Researcher: The target is a glycosyl transferase from Actinomycetes, possibly just one domain: MATDSVVNVCFHGVGTPQRELEPGEDVYWVDVDRFRRILDEVATWPSVRISFDDGNASDVEIGLPELAERGLTADFFVVAGRLDKPGSLGVDHVHELRDRGMEIGTHGMWHRSWRGLDEAESHDELVAARDRLTEVVGHVVDSAALPLGQYDRTVLGALRRNGYRRVYSSDRRTARRGSWLQPRYSVRRHDTAEGLRAEILSAPPLTRRVRATAVGVVKRWR

The starting nanobody is: QVQLQESGGGLVQAGGSLRLSCAASGITIGKLIMAWYRQTPGKQRERIAIIFSGGITSYVDSVKGRFTISRDDAKNTMYLQMNSLIPEDTAVYYCNLIKRHRDGAEEFWGRGTQVTVSS

The predicted pose of the binder on its target:
Amino acid sequence: MATDSVVNVCFHGVGTPQRELEPGEDVYWVDVDRFRRILDEVATWPSVRISFDDGNASDVEIGLPELAERGLTADFFVVAGRLDKPGSLGVDHVHELRDRGMEIGTHGMWHRSWRGLDEAESHDELVAARDRLTEVVGHVVDSAALPLGQYDRTVLGALRRNGYRRVYSSDRRTARRGSWLQPRYSVRRHDTAEGLRAEILSAPPLTRRVRATAVGVVKRWR
Amino acid sequence: QVQLQESGGGLVQAGGSLRLSCAASGITIGKLIMAWYRQTPGKQRERIAIIFSGGITSYVDSVKGRFTISRDDAKNTMYLQMNSLIPEDTAVYYCNLIKRHRDGAEEFWGRGTQVTVSS
């Protein structure tokens, strides 16, 4: 029976980066053996979705073959301005992901926060980036993942007005399956399969659940 | 209509071998994820072996090298070959199948088969 909830698990990079990382980004890069063990674990969860942020070259070099061997699919949120740059996905890689049954979403143009953008910046991040990815993919790209996990009421309003059908955050909590805004658990360098199972599938203490919900409410109304 | 039927359990002396079978009906097992779990009284059910749609396998450390998961798509049956059995392997063994689709996953369980390893 399908549940009302789903767990969104998000990866960023796997193995050794092939580009300069932004400050603090290294926390979200996982070695290949750990990635495999985490995939083995989440592959057995009854209500899980898998995603990758940033459009790293490891998405196609490591992520895609490992997913395919396990019969898994995932969503790939691509930073359009990084296409064809060293260490990032190229246009042909995006075609390969699509042709292998993966979904492509937008992670904006420049991997910058969408809070506080002026009109031209907002157009570039929410419209131009989506249009570029739509052209590459060959059909409408209508899902987005929030860069840096940052949002507020203005950001969400802009995403709704631009017709995005689903938006992914990094608010470490379980999502309602039908929700437009989908929180995700971002996998970190030192996460283990056992640790993620304990954090995500075990019933968390009531205070932790209340706190996680409250943080999401604050972000949506600020 | 999906049913999973385990067989092949029983009593065996330490050092012995057993082969468990899980026959599936109402679903074709090719390209699906399947696993063996076991449970001892008072403990949570533990996944001990898994076979993915692409044929790769994974095992918990306590059974690695002794147990082998496999499947025969023509017979629509999954197997667990258990060698070098020890009393700590005594448990009810369950067959598990996961069918993934865009709206989520459907999970199916067998009724379980008892394995008892005597010293």
């Amino acid at each position: 029976m399908a549940t009302d909830s789903v767990v969104n698990v998000c990866f960023h990079g796997v193995g050794t980066p092939q580009r300069e990382l932004e400050p603090g980004e290294d926390v979200y890069w996982v070695d290949v053996d750990r990635f495999r063990r985490i995939l083995d674990e989440v592959a057995t969860w009854p209500s899980v979705r898998i995603s990758f942020d940033d459009g790293n070259a490891s998405d196609v070099e490591i992520g895609l073959p490992e997913l395919a061997e396990r019969g898994l699919t995932a969503d790939f949120f691509v930073v359009a301005g990084r296409l064809d740059k060293p260490g990032s996905l190229g246009v042909d890689h995006v075609h390969e992901l699509r042709d292998r049954g993966m979904e492509i979403g937008t992670h904006g143009m420049w991997h910058r926060s969408w809070r506080g953008l002026d009109e031209a910046e907002s157009h570039d991040e929410l419209v131009a980036a989506r249009d570029r990815l739509t052209e590459v993919v060959g059909h409408v790209v209508d899902s987005a993942a929030l860069p840096l996990g940052q949002y507020d009421r203005t950001v969400l309003g802009a995403l709704r007005r631009n017709g995005y059908r689903r938006v992914y955050s990094s608010d470490r909590r379980t999502a309602r399956r039908g929700s437009w805004l989908q929180p995700r658990y971002s996998v970190r360098r030192h996460d283990t399969a056992e640790g993620l199972r304990a954090e995500i599938l075990s019933a968390p203490p009531l205070t932790r659940r209340v706190r996680a919900t409250a943080v999401g409410v604050v972000k949506r109304w600020r | 209509q999906v049913q999973l039927q385990e067989s092949g359990g029983g009593l065996v002396q330490a050092g012995g071998s057993l082969r468990l079978s899980c026959a599936a009906s109402g679903i074709t097992i090719g390209k699906l994820i399947m696993a063996w779990y076991r449970q001892t009284p008072g403990k949570q059910r533990e996944r001990i072996a898994i076979i993915f749609s692409g044929g790769i396998t994974s095992y918990v450390d306590s059974v690695k090298g002794r147990f082998t998961i496999s499947r025969d798509d023509a017979k629509n049956t999954m197997y667990l070959q258990m060698n070098s059995l020890i009393p700590e392997d005594t448990a009810v063994y369950y067959c598990n199948l996961i069918k993934r689709h865009r709206d989520g996953a459907e999970e199916f369980w067998g009724r379980g088969t008892q394995v008892t390893v005597s010293s």

Where does it sit?

Modeller: Numbering each chain sequentially, the binder's CDR2 faces the target's helical residues Asp40, Ala43, Glu69 and Arg70. CDR3 lies along target residues Ala43 to Pro46 and reaches Arg177, while framework Arg47 pairs with the target's Glu41. All structures and outcomes here are model predictions, untested by experiment.

Researcher: What does G55P+D103W do?

Modeller: Computed binding goes down, so the start remains the running best. Originally, binder Gly55 grazes target Glu69, and Asp103 makes a backbone hydrogen bond to target Arg177. The variant has no reliable pose, leaving the cause open.

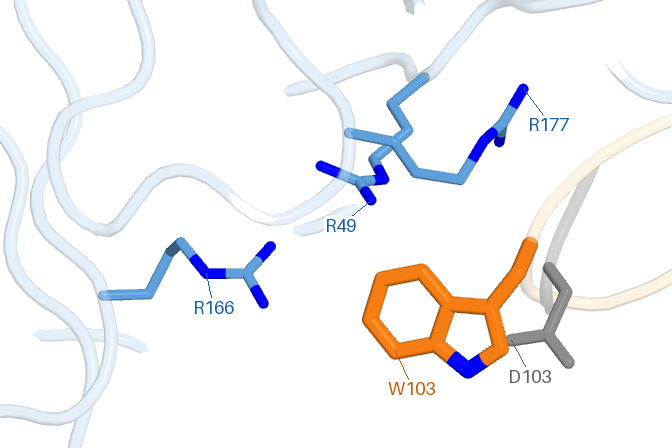
D103W near target Arg49, Arg166 and Arg177, with the old side chain gray, the new one orange and target residues blue. In every panel, a dashed line is a polar contact in that particular model; only those that persist from model to model count as bonds in the text.

Researcher: And E107H, in CDR3?

Modeller: Predicted binding is greatly improved, making this the running best. Glu107 has no lasting contact, whereas histidine rests against target Thr44 and hydrogen-bonds to its backbone. Binder Asp103 also gains a backbone pairing with target Val48, so the ring may help seat the whole loop.

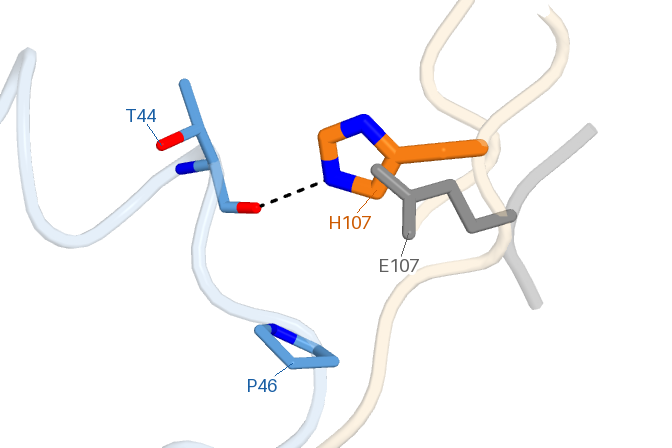
E107H with target Thr44 and Pro46.

Researcher: What about F52Y+D103E?

Modeller: The calculation favors it, and both mutations carry forward. Tyr52 keeps phenylalanine's packing against target Asp40, Ala43 and Arg70, adding a hydrogen bond to Asp40. Glu103, like aspartate, forms salt bridges with target Arg49 and Arg177. The gain cannot be assigned to either alone.

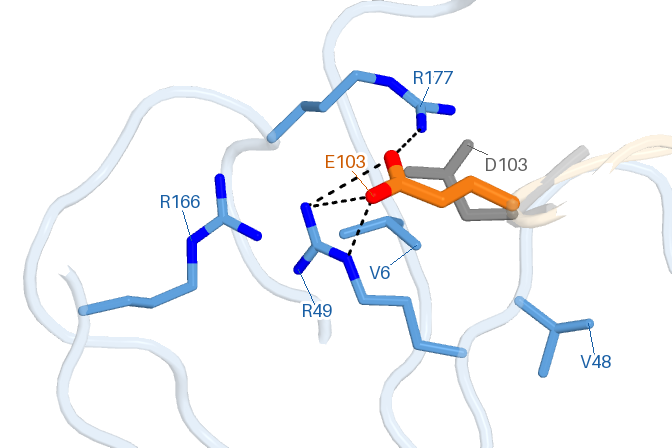
D103E with target Val48, Arg49 and Arg177.

Researcher: How does S58N fare in CDR2?

Modeller: It is expected to be a much weaker binder and is dropped. Ser58 hydrogen-bonds to target Asp40, but asparagine finds no stable partner here. The salt bridge from binder Asp61 to target Arg37 also disappears, suggesting that this edge loosens.

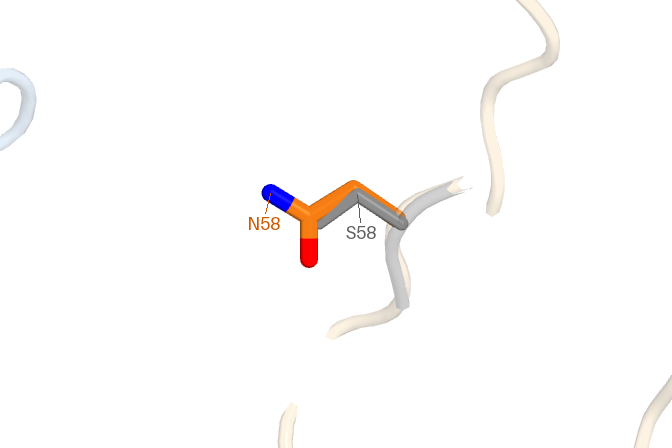
S58N, with the old binder laid onto the new pose and no target residue close enough to draw.

Researcher: And Y52F+R100T+H107S?

Modeller: Computed binding falls sharply, so the running best stands. Phe52 retains only packing against target Asp40. Thr100 trades arginine's hydrogen bonds to the target backbone at Ala43 and Trp45 for one at Gly71, and Ser107 loses target Thr44. Both CDR3 side chains may be too short, though their effects are not separated.

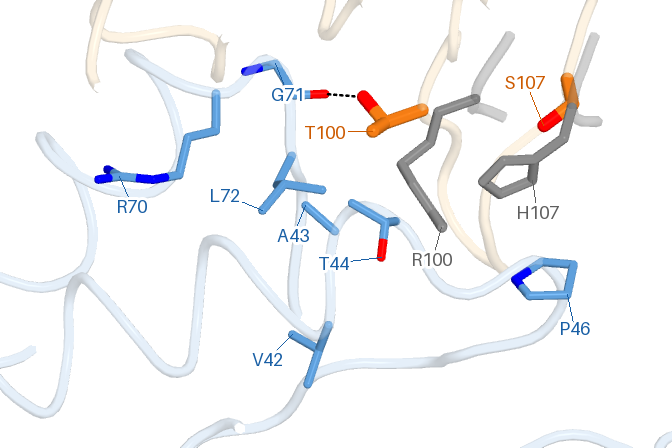
R100T and H107S with target Ala43, Thr44, Gly71 and Leu72.

Researcher: What happens with G54S+I56L?

Modeller: The pair is predicted to improve binding and joins the running best. Where Gly54 has no steady contact by now, serine sits against target Glu69 and hydrogen-bonds to its backbone. Leu56 covers target Glu69 and Arg70, while isoleucine reaches only Glu69. Together they plausibly fit this helix more closely.

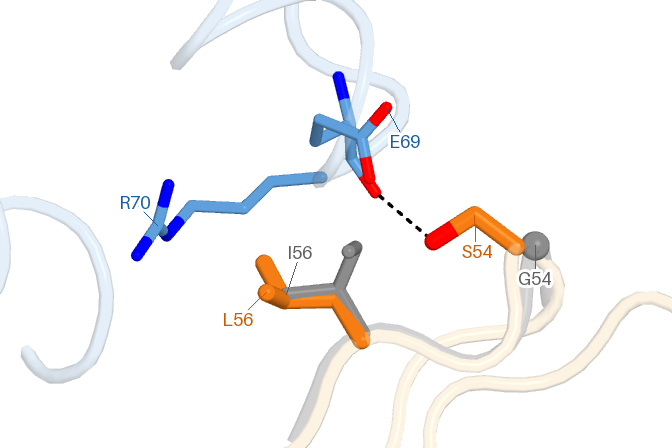
G54S and I56L with target Glu69 and Arg70.

Researcher: What about S58N+H101T?

Modeller: Predicted binding is essentially unchanged, and neither mutation is kept. This time Asn58 preserves serine's hydrogen bond to target Asp40 and packs against it too. Binder position 101 has no steady contact either way, so asparagine's fit seems to depend on its surroundings.

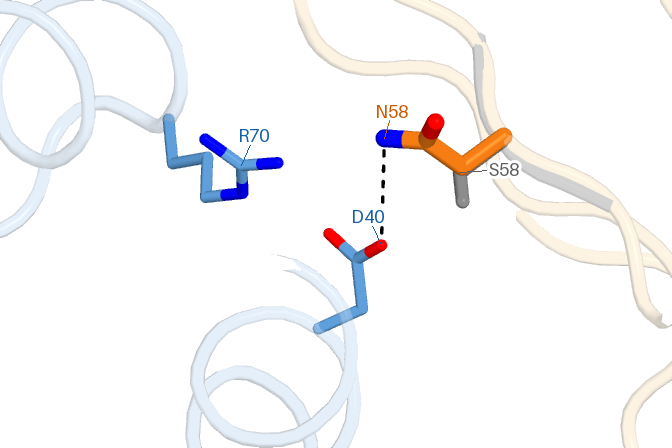
S58N with target Asp40 and Arg70.

Researcher: And T57Q?

Modeller: Computed binding stays level, as does the running best. Neither threonine nor glutamine at this CDR2 position engages the target consistently.

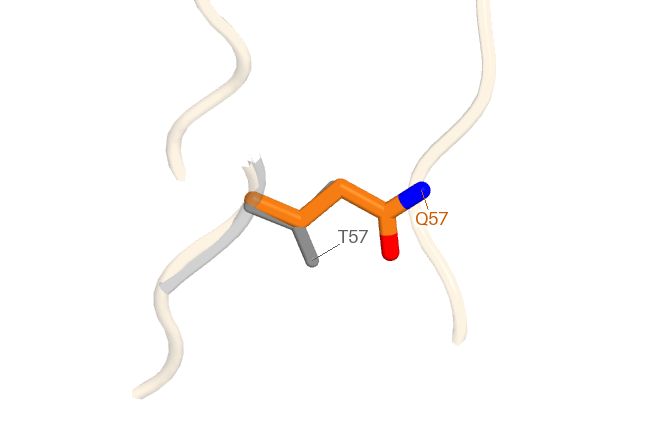
T57Q, with no target residue close enough to draw.

Researcher: How about S54Y+L56N+R100F?

Modeller: It is strongly disfavored by the calculation and set aside. Tyr54 lies against target Glu69 and Arg70 without serine's hydrogen bond, and Asn56 loses leucine's packing. Phe100 touches target Ala43, Val48 and Leu72, but its ring cannot donate arginine's hydrogen bonds. The pose shifts, and the new packing apparently fails to compensate.

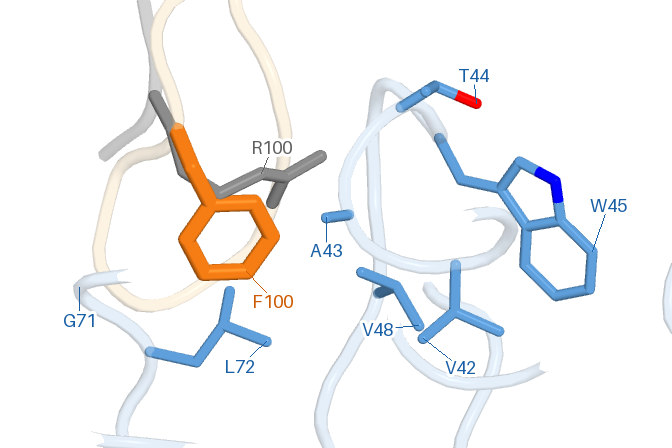
R100F with target Ala43, Trp45, Val48 and Leu72.

Researcher: What does Y52I+R100Q give?

Modeller: Predicted binding is greatly reduced, so it is discarded. It replaces Tyr52's ring and Arg100's long, charged side chain, which both contact target Ala43. No dependable pose emerges to show which matters more.

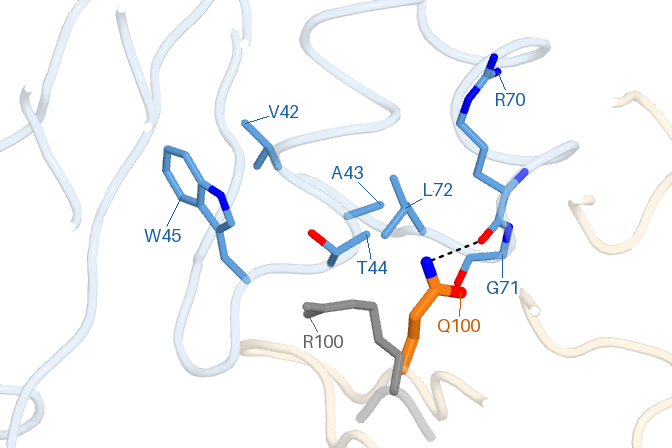
R100Q with target Ala43, Thr44 and Trp45.

Researcher: And Y52I+R102K+E103Q?

Modeller: This is predicted to impair binding severely and is not kept. In the running best, Arg102 hydrogen-bonds to target Thr73 and pairs with target Asp75. Lysine keeps that charge, but Gln103 lacks the charge that attracts the target's arginines, and position 52 loses its ring. With the pose uncertain, these remain possible causes only.

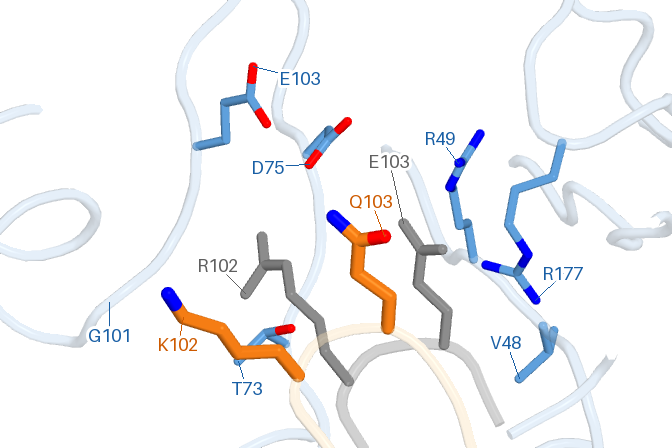
R102K and E103Q with target Arg49, Thr73, Asp75 and Arg177.

Researcher: What about I33F+L56I+G104E?

Modeller: Computed binding hardly moves, and the running best stays. In CDR1, Phe33 turns a glancing contact into packing against target Ala43 and Arg70 through Leu72. Glu104 adds a hydrogen bond to target Ser47 and a salt bridge to Arg177, while Ile56 loses target Arg70. Gains and losses may cancel.

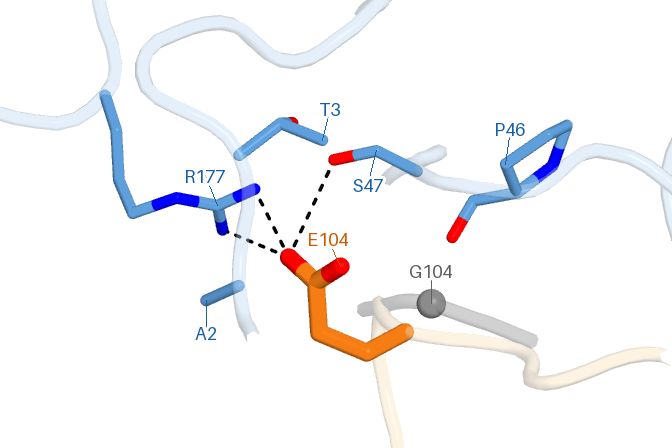
G104E with target Ser47 and Arg177.

Researcher: How does S58H+R102N+E103N do?

Modeller: A far weaker binder is expected, so it is left behind. His58 hydrogen-bonds to target Arg37 instead of Asp40. Asn102 loses target Thr73 and Asp75, and Asn103 keeps only its backbone pairing with target Val48. The pose shifts, perhaps partly because these CDR3 salt bridges are gone.

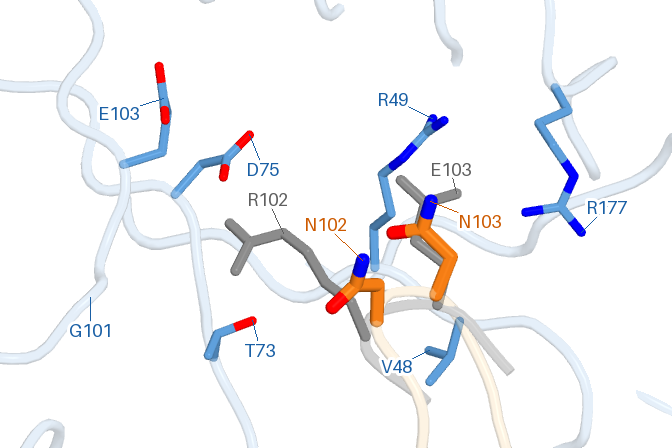
R102N and E103N with target Val48, Arg49, Asp75 and Arg177.

Researcher: And A105G?

Modeller: Predicted binding is about the same, and alanine stays. Both residues pair with target Pro46 through the backbone, which probably makes the methyl group dispensable.

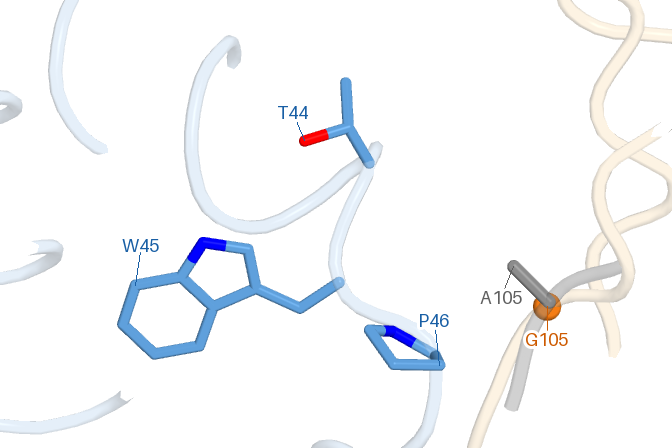
A105G with target Thr44, Trp45 and Pro46.

Researcher: What does Y52F do alone?

Modeller: The calculation shows no real preference, so tyrosine remains. Phenylalanine loses the hydrogen bond to target Asp40 but packs against Asp40, Ala43 and Arg70. The hydroxyl therefore seems to contribute little here.

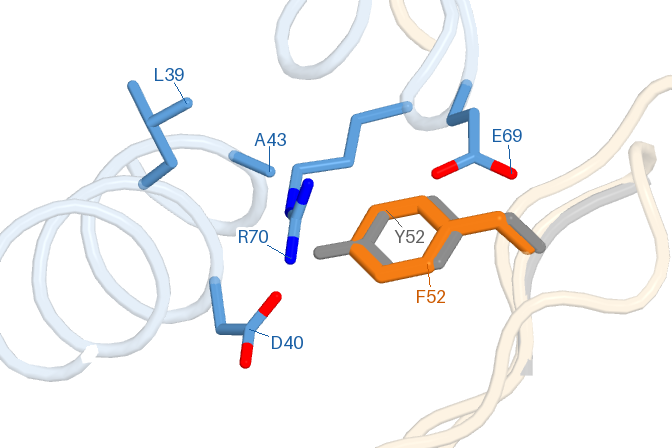
Y52F with target Asp40, Ala43 and Arg70.

Researcher: And T57Q+S58N+G104L?

Modeller: Computed binding goes up, and all three enter the running best. Gln57 still has no steady partner, while Asn58 hydrogen-bonds to and packs against target Asp40. Leu104 rests against target Ser47 and Arg177, where glycine only skims the surface. Since T57Q and S58N bring no predicted gain in other variants, leucine is a plausible contributor, but it is never tried alone.

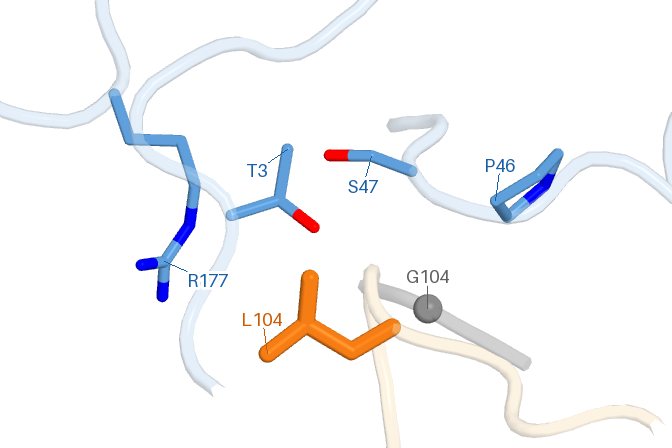
G104L with target Pro46, Ser47 and Arg177.

Researcher: Which design is best overall?

Modeller: That variant, which has a confidently modelled interface and far better predicted binding than the start. It carries F52Y+G54S+I56L+T57Q+S58N+D103E+G104L+E107H: QVQLQESGGGLVQAGGSLRLSCAASGITIGKLIMAWYRQTPGKQRERIAIIYSSGLQNYVDSVKGRFTISRDDAKNTMYLQMNSLIPEDTAVYYCNLIKRHRELAEHFWGRGTQVTVSS

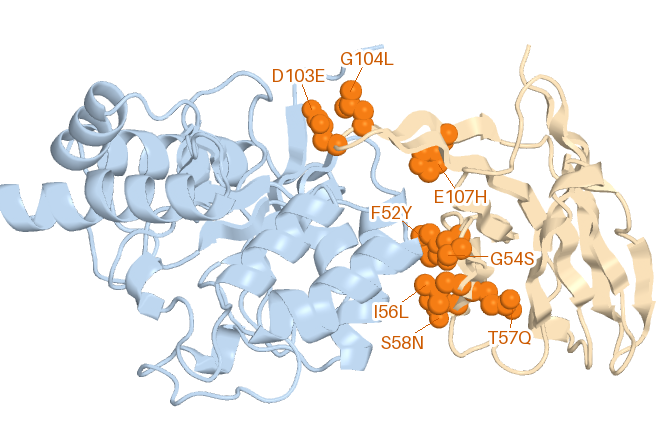
The final complex, with the target pale blue, the binder pale orange and side chains that differ from the start as orange spheres.

Researcher: So what does this target want from a binder?

Modeller: In CDR2, the predictions favor an aromatic ring at 52 over target Ala43 and Arg70, with Ser54 and Leu56 together against target Glu69. Position 58 suits a hydrogen-bond donor to target Asp40: serine, or asparagine in some settings.

In CDR3, they favor histidine at 107 against target Thr44, the clearest single gain. They also favor Arg100 donating to the target backbone, an acid at 103 facing target Arg177, and probably leucine at 104. Binder positions 57 and 105 tolerate the changes tried.

Avoid losing the ring at 52, replacing Arg100, or removing the charges at 102 and 103. Every such variant is disfavored by the calculation, although each carries several mutations, so the individual costs remain uncertain.